Student: What is the target, and where does the binder sit?

Tutor: It is a cold shock domain-containing protein from Bacillus mycoides. An antibody Fv is modelled against two of its strands, neighbouring loops and its C-terminal tail. All structures and outcomes here are computed, not measured.

Student: The target sequence is: MKTTGVCSWFQVEKGYGFIKADSGEENIFVHHTQIYSKGLKNLTVGEPLEFELTIDPNGKKIAENVTGPNGASVQGK

The starting Fv is: VH: QVQLVESGGGLVKPGGSLRLSCAASGFTLSDHAISWVRQAPGKGLEWVGRILGKDNSFTTDYAAPVKGRFTFSRDDSKNTLYLQMSSLKTEDTALYYCTTLQIDYGEDYTWKSYWGQGTLVTVSS VL: DIQMTQSPSSLSASVGDRVTITCRASQSVSSFLNWYQQKPGKAPKFLIYAISNLAGGVPSRFRGSGSGTDFTLTISSLQPEDFATYYCQQANISSTTFGQGTKVEIK

Backbone model:
């Protein structure tokens, strides 16, 4: 399900982080392989994101196909 | 430099079809999301739809008023996106823009919008 | 569908004035509340994204704020190049809607 949110935090050296959805869902996992970036595949805290929220069979919340506004590249600092 | 040029607008009767083009230069079209926004004469902006780049499997989204009637296609050899419009209605009369948001690496990694000049579609008896 | 209603529909102001434009949504919207600027005969320009963040190249006199259903765009000291029509936009899940626009004219 496509939704919006902001980056909560991202560990550049480990290549993953978490998103808080605008709907209130927290601790949504994001792996760098799901990030669309024309720069580095990382996220800045507070950065606005579009993504697909997937909940796996074990209840883990995962962000897929993560972009910036209107499908644009994330900041990629 | 990033440029977008729309073309293919014209006069068409209700129920007719028309294909708009969005020709890109200064970047590779298939690598970026492209949106379409229309503006009826003297009116405000209305979102039409969006196609994502190849890294996002060219996923498309269409606004409810045009879903099922408008379809994206592309010719990557010409760096051009097409908007195929069918079953046109008088309420589709508008100036149609294609637009993209890209990171401005020289401006602290903020998003900047790029737009074409628009192409006018008139749907009238 | 979420309706976005801007107030006022138009206003007249002088260079140096503080201008405030409001945008009200018919239901609570996401943080993806954006603002666009459009001058006559020109394509729109992305002005503010996610309520309060300036797009690239936008001067700091522009400020966005708000939450829930009520949002504002403020121009702290109006400049000659700011006479334009301003649109708010919500980019919620599976829909995107613009407000009807607010025209800012020279007094």

Numbering is sequential along each chain. H: and L: mark heavy and light chains, and target residues have no prefix.

H:Asp108, in CDR-H3, has no steady target contact. Should we expect H:D108E to improve the binder?

Tutor: No, expect a steep decline. No reliable pose emerges, and the contacts don't explain why.

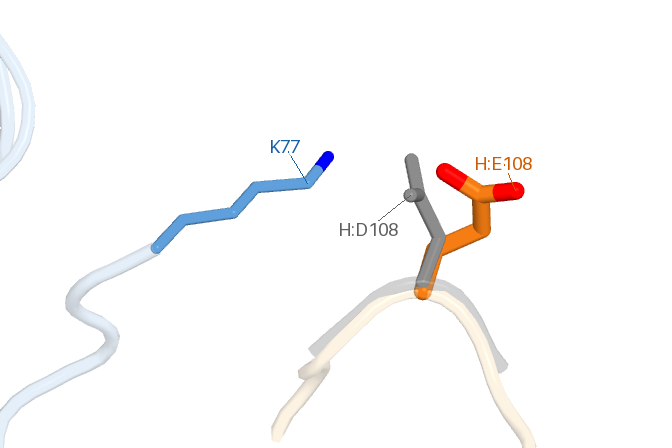
H:D108E near target Lys77, with the old side chain gray, the new one orange and target residues blue. Here and below, any dashes link polar atoms that lie close in one sampled model; the description keeps to bonds found in a majority of the models.

Student: Its neighbour H:Tyr109 rests on Gly76 and Lys77. Is H:Y109R tighter, looser or the same?

Tutor: Much looser in prediction, with no trustworthy pose. Arginine probably suffers from losing the ring and bringing positive charge near Lys77.

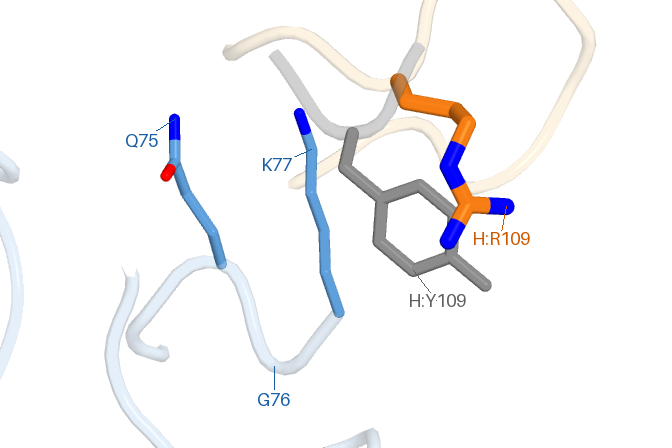
H:Y109R laid onto the earlier pose, beside Gln75, Gly76 and Lys77.

Student: L:Ser30, in CDR-L1, lies against Asp22. Can L:S30G be regarded as beneficial?

Tutor: Yes, it is predicted to help, and becomes the current lead. Glycine only grazes Asp22, while H:Leu101 gains contact with Ala72 and H:Tyr109 with Gln75. A more flexible loop may let the Fv settle differently.

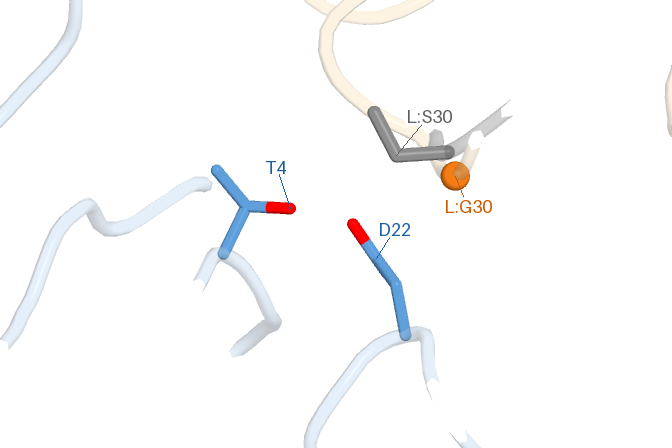
L:S30G with Thr4 and Asp22.

Student: L:Ala50, in CDR-L2, sits on Pro48. True or false: L:A50N would outperform the current lead.

Tutor: False, it is expected to fall far behind, with its placement uncertain. A larger, polar side chain probably fits poorly against the proline ring.

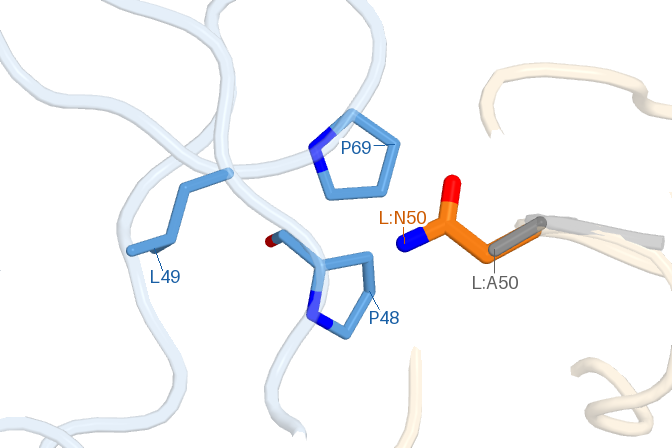
L:A50N laid onto the earlier pose, beside Pro48, Leu49 and Pro69.

Student: L:Asn92, in CDR-L3, hydrogen-bonds to Thr4. Would L:N92Y be a stronger or weaker candidate?

Tutor: Stronger, by prediction, so we keep it. The hydrogen bond goes and tyrosine makes no steady contact in this model, leaving the gain unexplained.

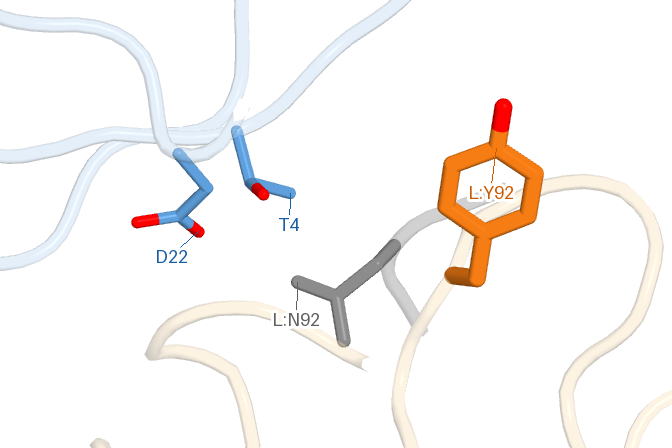
L:N92Y with Thr4 and Asp22.

Student: H:Tyr109 now touches Gln75 and Lys77, and its backbone hydrogen-bonds to Gln75. Should we expect improvement from H:Y109R in this background?

Tutor: No, expect another large decline and no dependable pose. The same mismatch with Lys77 may apply.

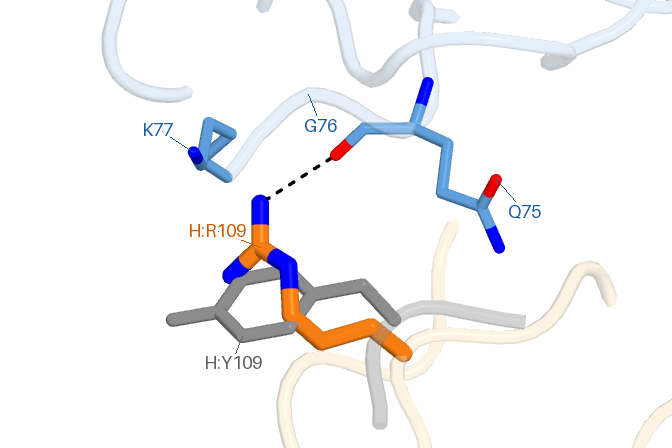
H:Y109R with Gln75, Gly76 and Lys77.

Student: L:Phe32, in CDR-L1, covers Thr4, Pro48, Leu49, Glu50 and Pro69. What is the verdict on L:F32W?

Tutor: Far looser, the prediction says, and the complex cannot be placed confidently. The bigger ring may overfill a space that suits phenylalanine.

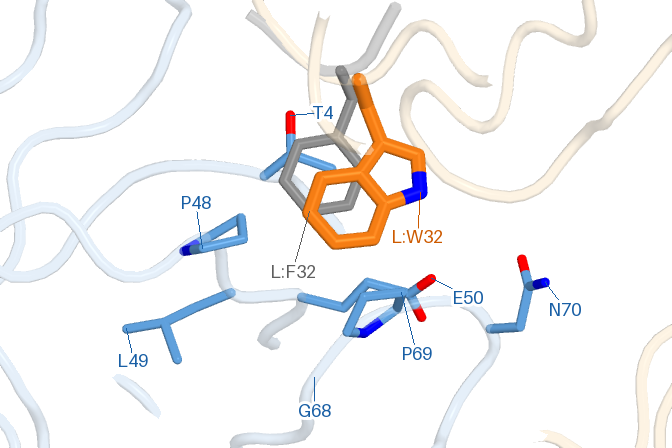
L:F32W among Thr4, Pro48, Leu49, Glu50 and Pro69.

Student: H:Asn56, in CDR-H2, just brushes Tyr36, Asn65 and Thr67. Is H:N56Y beneficial?

Tutor: No, it is predicted to be very detrimental. No convincing pose appears, perhaps because the ring is too bulky here.

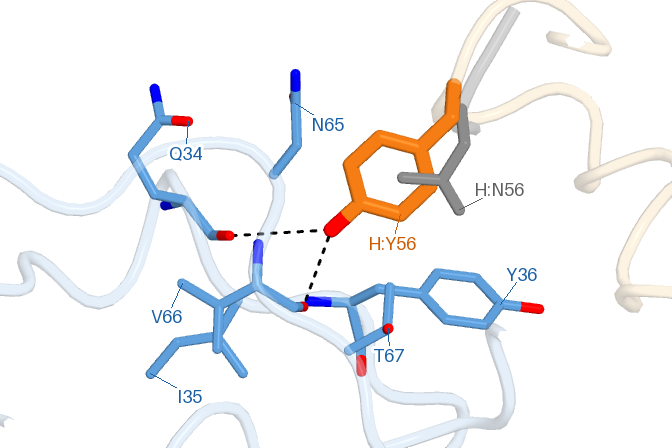
H:N56Y near Tyr36, Asn65 and Thr67.

Student: At the same lightly touching asparagine, true or false: H:N56K would beat the current lead.

Tutor: False, it is expected to do far worse, again without a settled pose. Lysine's length and charge may be unwelcome on this uncharged patch.

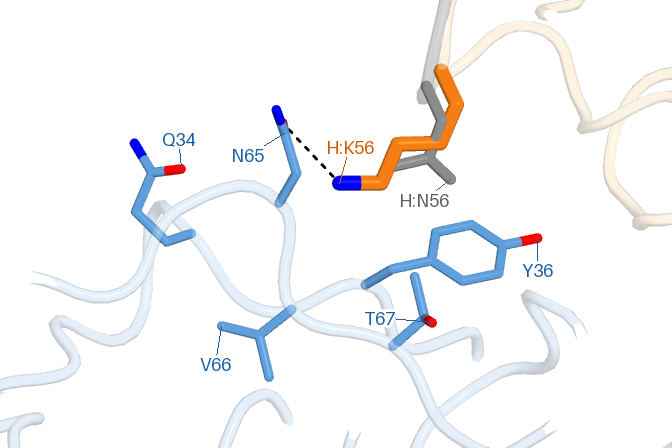
H:N56K near Tyr36, Asn65 and Thr67.

Student: L:Ser31 hydrogen-bonds to Asp22 through both backbone and side chain. Would L:S31L be stronger or weaker?

Tutor: Much weaker in the modelling, which finds no firm pose. Leucine has no hydroxyl to offer the carboxylate and probably crowds it.

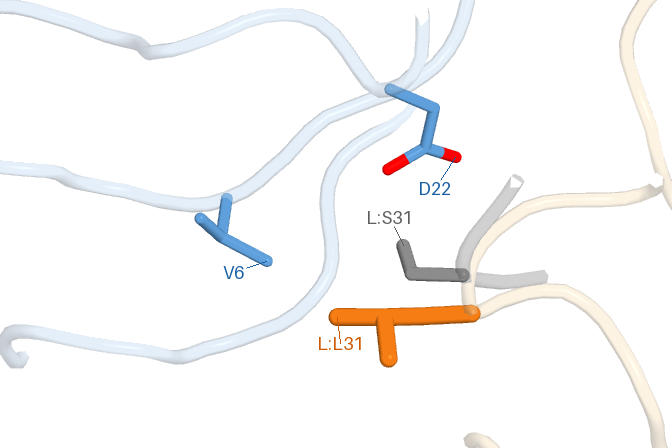
L:S31L with Val6 and Asp22.

Student: If that serine on Asp22 is changed by L:S31Y, should we expect improvement?

Tutor: No, expect a severe decline. The Fv adopts a different pose, with the tyrosine against His31 and Gln34 of the target. Its hydroxyl presumably sits too far out to replace serine's.

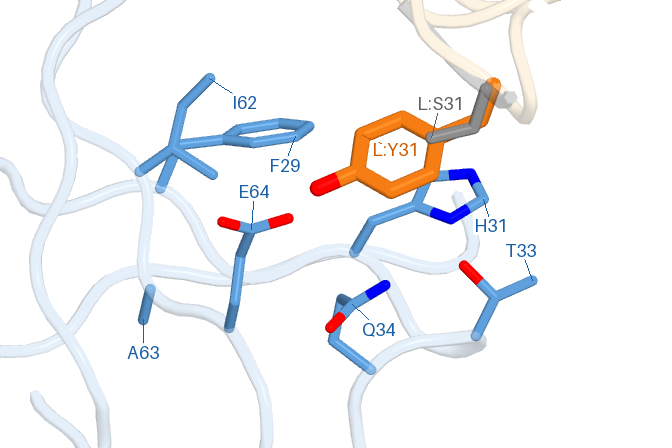
L:S31Y with the old binder laid onto the new pose, near target His31 and Gln34.

Student: L:Thr96, in CDR-L3, makes no steady target contact. Is L:T96V tighter, looser or the same?

Tutor: Tighter, as computed, and this mutant becomes the current lead. Valine has no steady contact either, so any effect is probably indirect, perhaps through packing within the Fv.

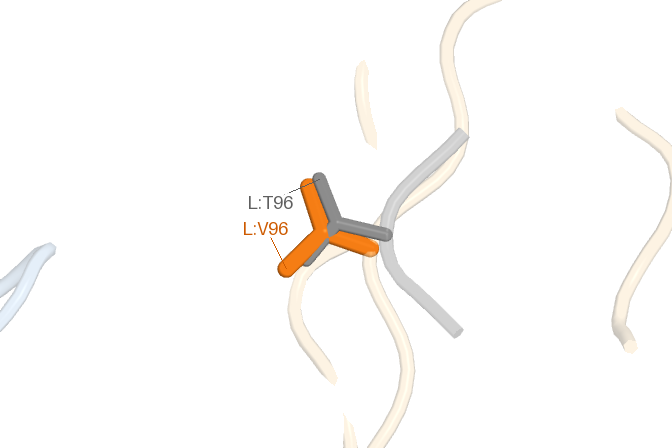
L:T96V, with no target residue close enough to draw.

Student: In the current lead, L:Tyr92 leans on Asp22. Can L:Y92L be called beneficial?

Tutor: No, it is predicted to be detrimental. Leucine loses Asp22 and only skims Thr4. Like the original asparagine, it may lack the ring's reach.

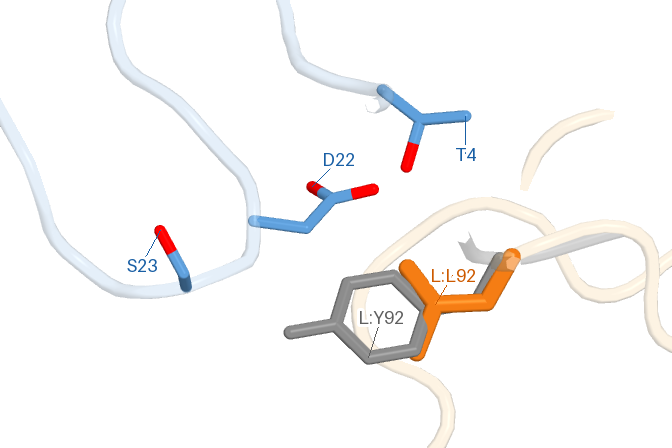
L:Y92L with Thr4, Asp22 and Ser23.

Student: L:Ile93, next door, lightly touches Lys2, Thr3 and Thr4. True or false: L:I93L would outperform the current lead.

Tutor: False, it is expected to underperform. Leucine does settle against Thr3, so the contacts offer no clear reason. Isoleucine's branching may suit the loop better.

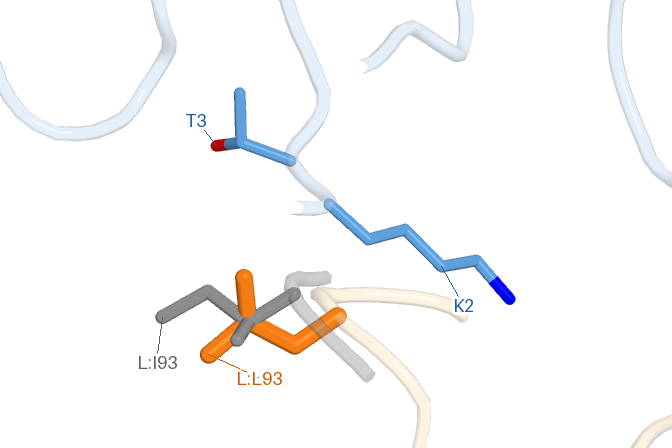
L:I93L with Lys2 and Thr3.

Student: H:Asn56 now rests against Tyr36. Would H:N56L be stronger or weaker?

Tutor: Stronger, the prediction suggests, and we carry it forward. Leucine packs against Tyr36, Asn65 and Thr67. It probably fills the patch without tyrosine's bulk or lysine's charge.

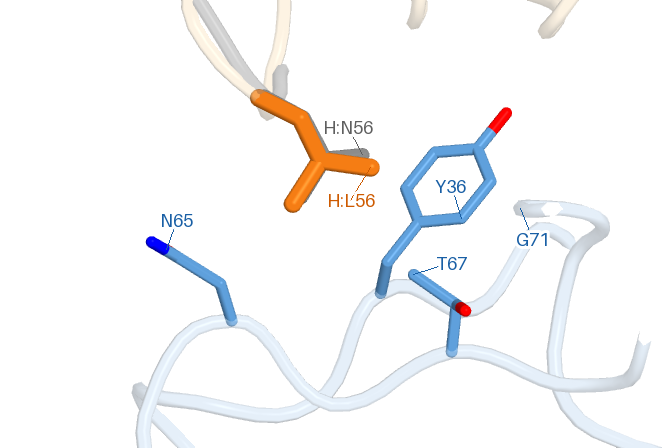
H:N56L with Tyr36, Asn65 and Thr67.

Student: H:Ala33, in CDR-H1, sits against Gly71. Should we expect H:A33T to improve things?

Tutor: No, expect a decline. Threonine keeps that contact and hydrogen-bonds to the Gly71 backbone, but H:Arg50 loses its packing on Asn70. The extra bulk may nudge the target's loop aside.

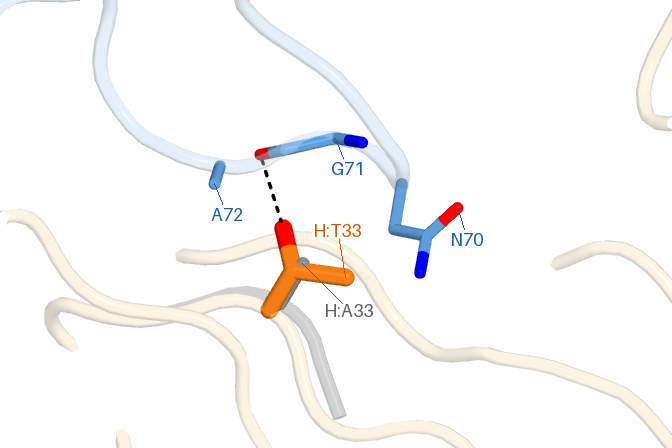
H:A33T with Asn70, Gly71 and Ala72.

Student: L:Phe32 currently covers Thr4, Pro48, Leu49 and Glu50. What is the verdict on L:F32V?

Tutor: Much looser, by prediction. Valine keeps only Thr4, although H:Tyr105 picks up contact with Lys38. Valine seems too small where tryptophan seems too large.

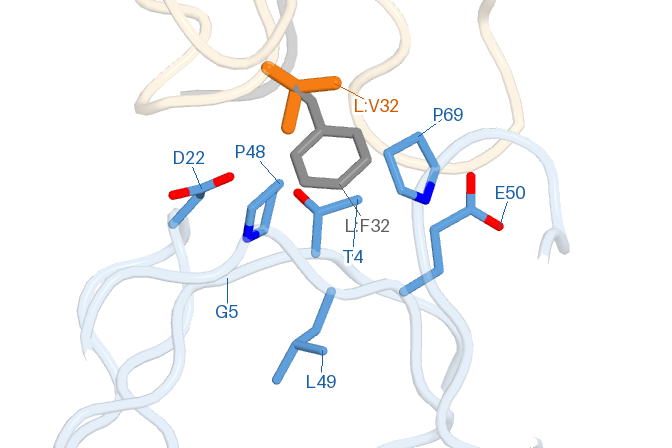
L:F32V with Thr4, Pro48, Leu49 and Glu50.

Student: Which design comes out best overall?

Tutor: The one combining L:S30G, L:N92Y, L:T96V and H:N56L. It has a confidently modelled interface and is predicted to be far better than the start.

Its sequence is: VH: QVQLVESGGGLVKPGGSLRLSCAASGFTLSDHAISWVRQAPGKGLEWVGRILGKDLSFTTDYAAPVKGRFTFSRDDSKNTLYLQMSSLKTEDTALYYCTTLQIDYGEDYTWKSYWGQGTLVTVSS VL: DIQMTQSPSSLSASVGDRVTITCRASQSVGSFLNWYQQKPGKAPKFLIYAISNLAGGVPSRFRGSGSGTDFTLTISSLQPEDFATYYCQQAYISSVTFGQGTKVEIK

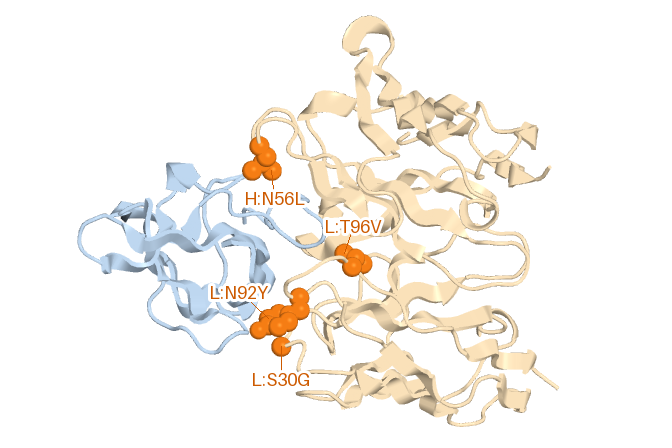
The final complex, with the target pale blue, the binder pale orange and the changed side chains as orange spheres.

Student: So what does this target want from a binder?

Tutor: The predictions favor close-fitting, uncharged side chains at the main contacts: L:Phe32 across Thr4 and Pro48 to Glu50, H:Tyr109 along Gln75 and Lys77, and a medium hydrophobe, H:Leu56, on Tyr36, Asn65 and Thr67. They favor small residues where space looks tight, with L:Ala50 on Pro48, H:Ala33 on Gly71 and L:Ser31 hydrogen-bonding to Asp22. Near Asp22 they also prefer L:Gly30 and the ring of L:Tyr92. L:Val96, L:Ile93 and H:Asp108 are preferred despite little or no direct contact.

The modelled interface also rests on residues no swap tests. H:Trp111, H:Leu101 and H:Ile103 pack along the tail, while H:Asp31, H:Arg50 and H:Asp61 form salt bridges with Lys38, Glu50 and Lys2, respectively.

The predictions argue against enlarging the small contact residues, resizing L:Phe32, or putting positive charge at H:56 or H:109. They also warn that an added hydrogen bond or a conservative swap can still cost more than it gains.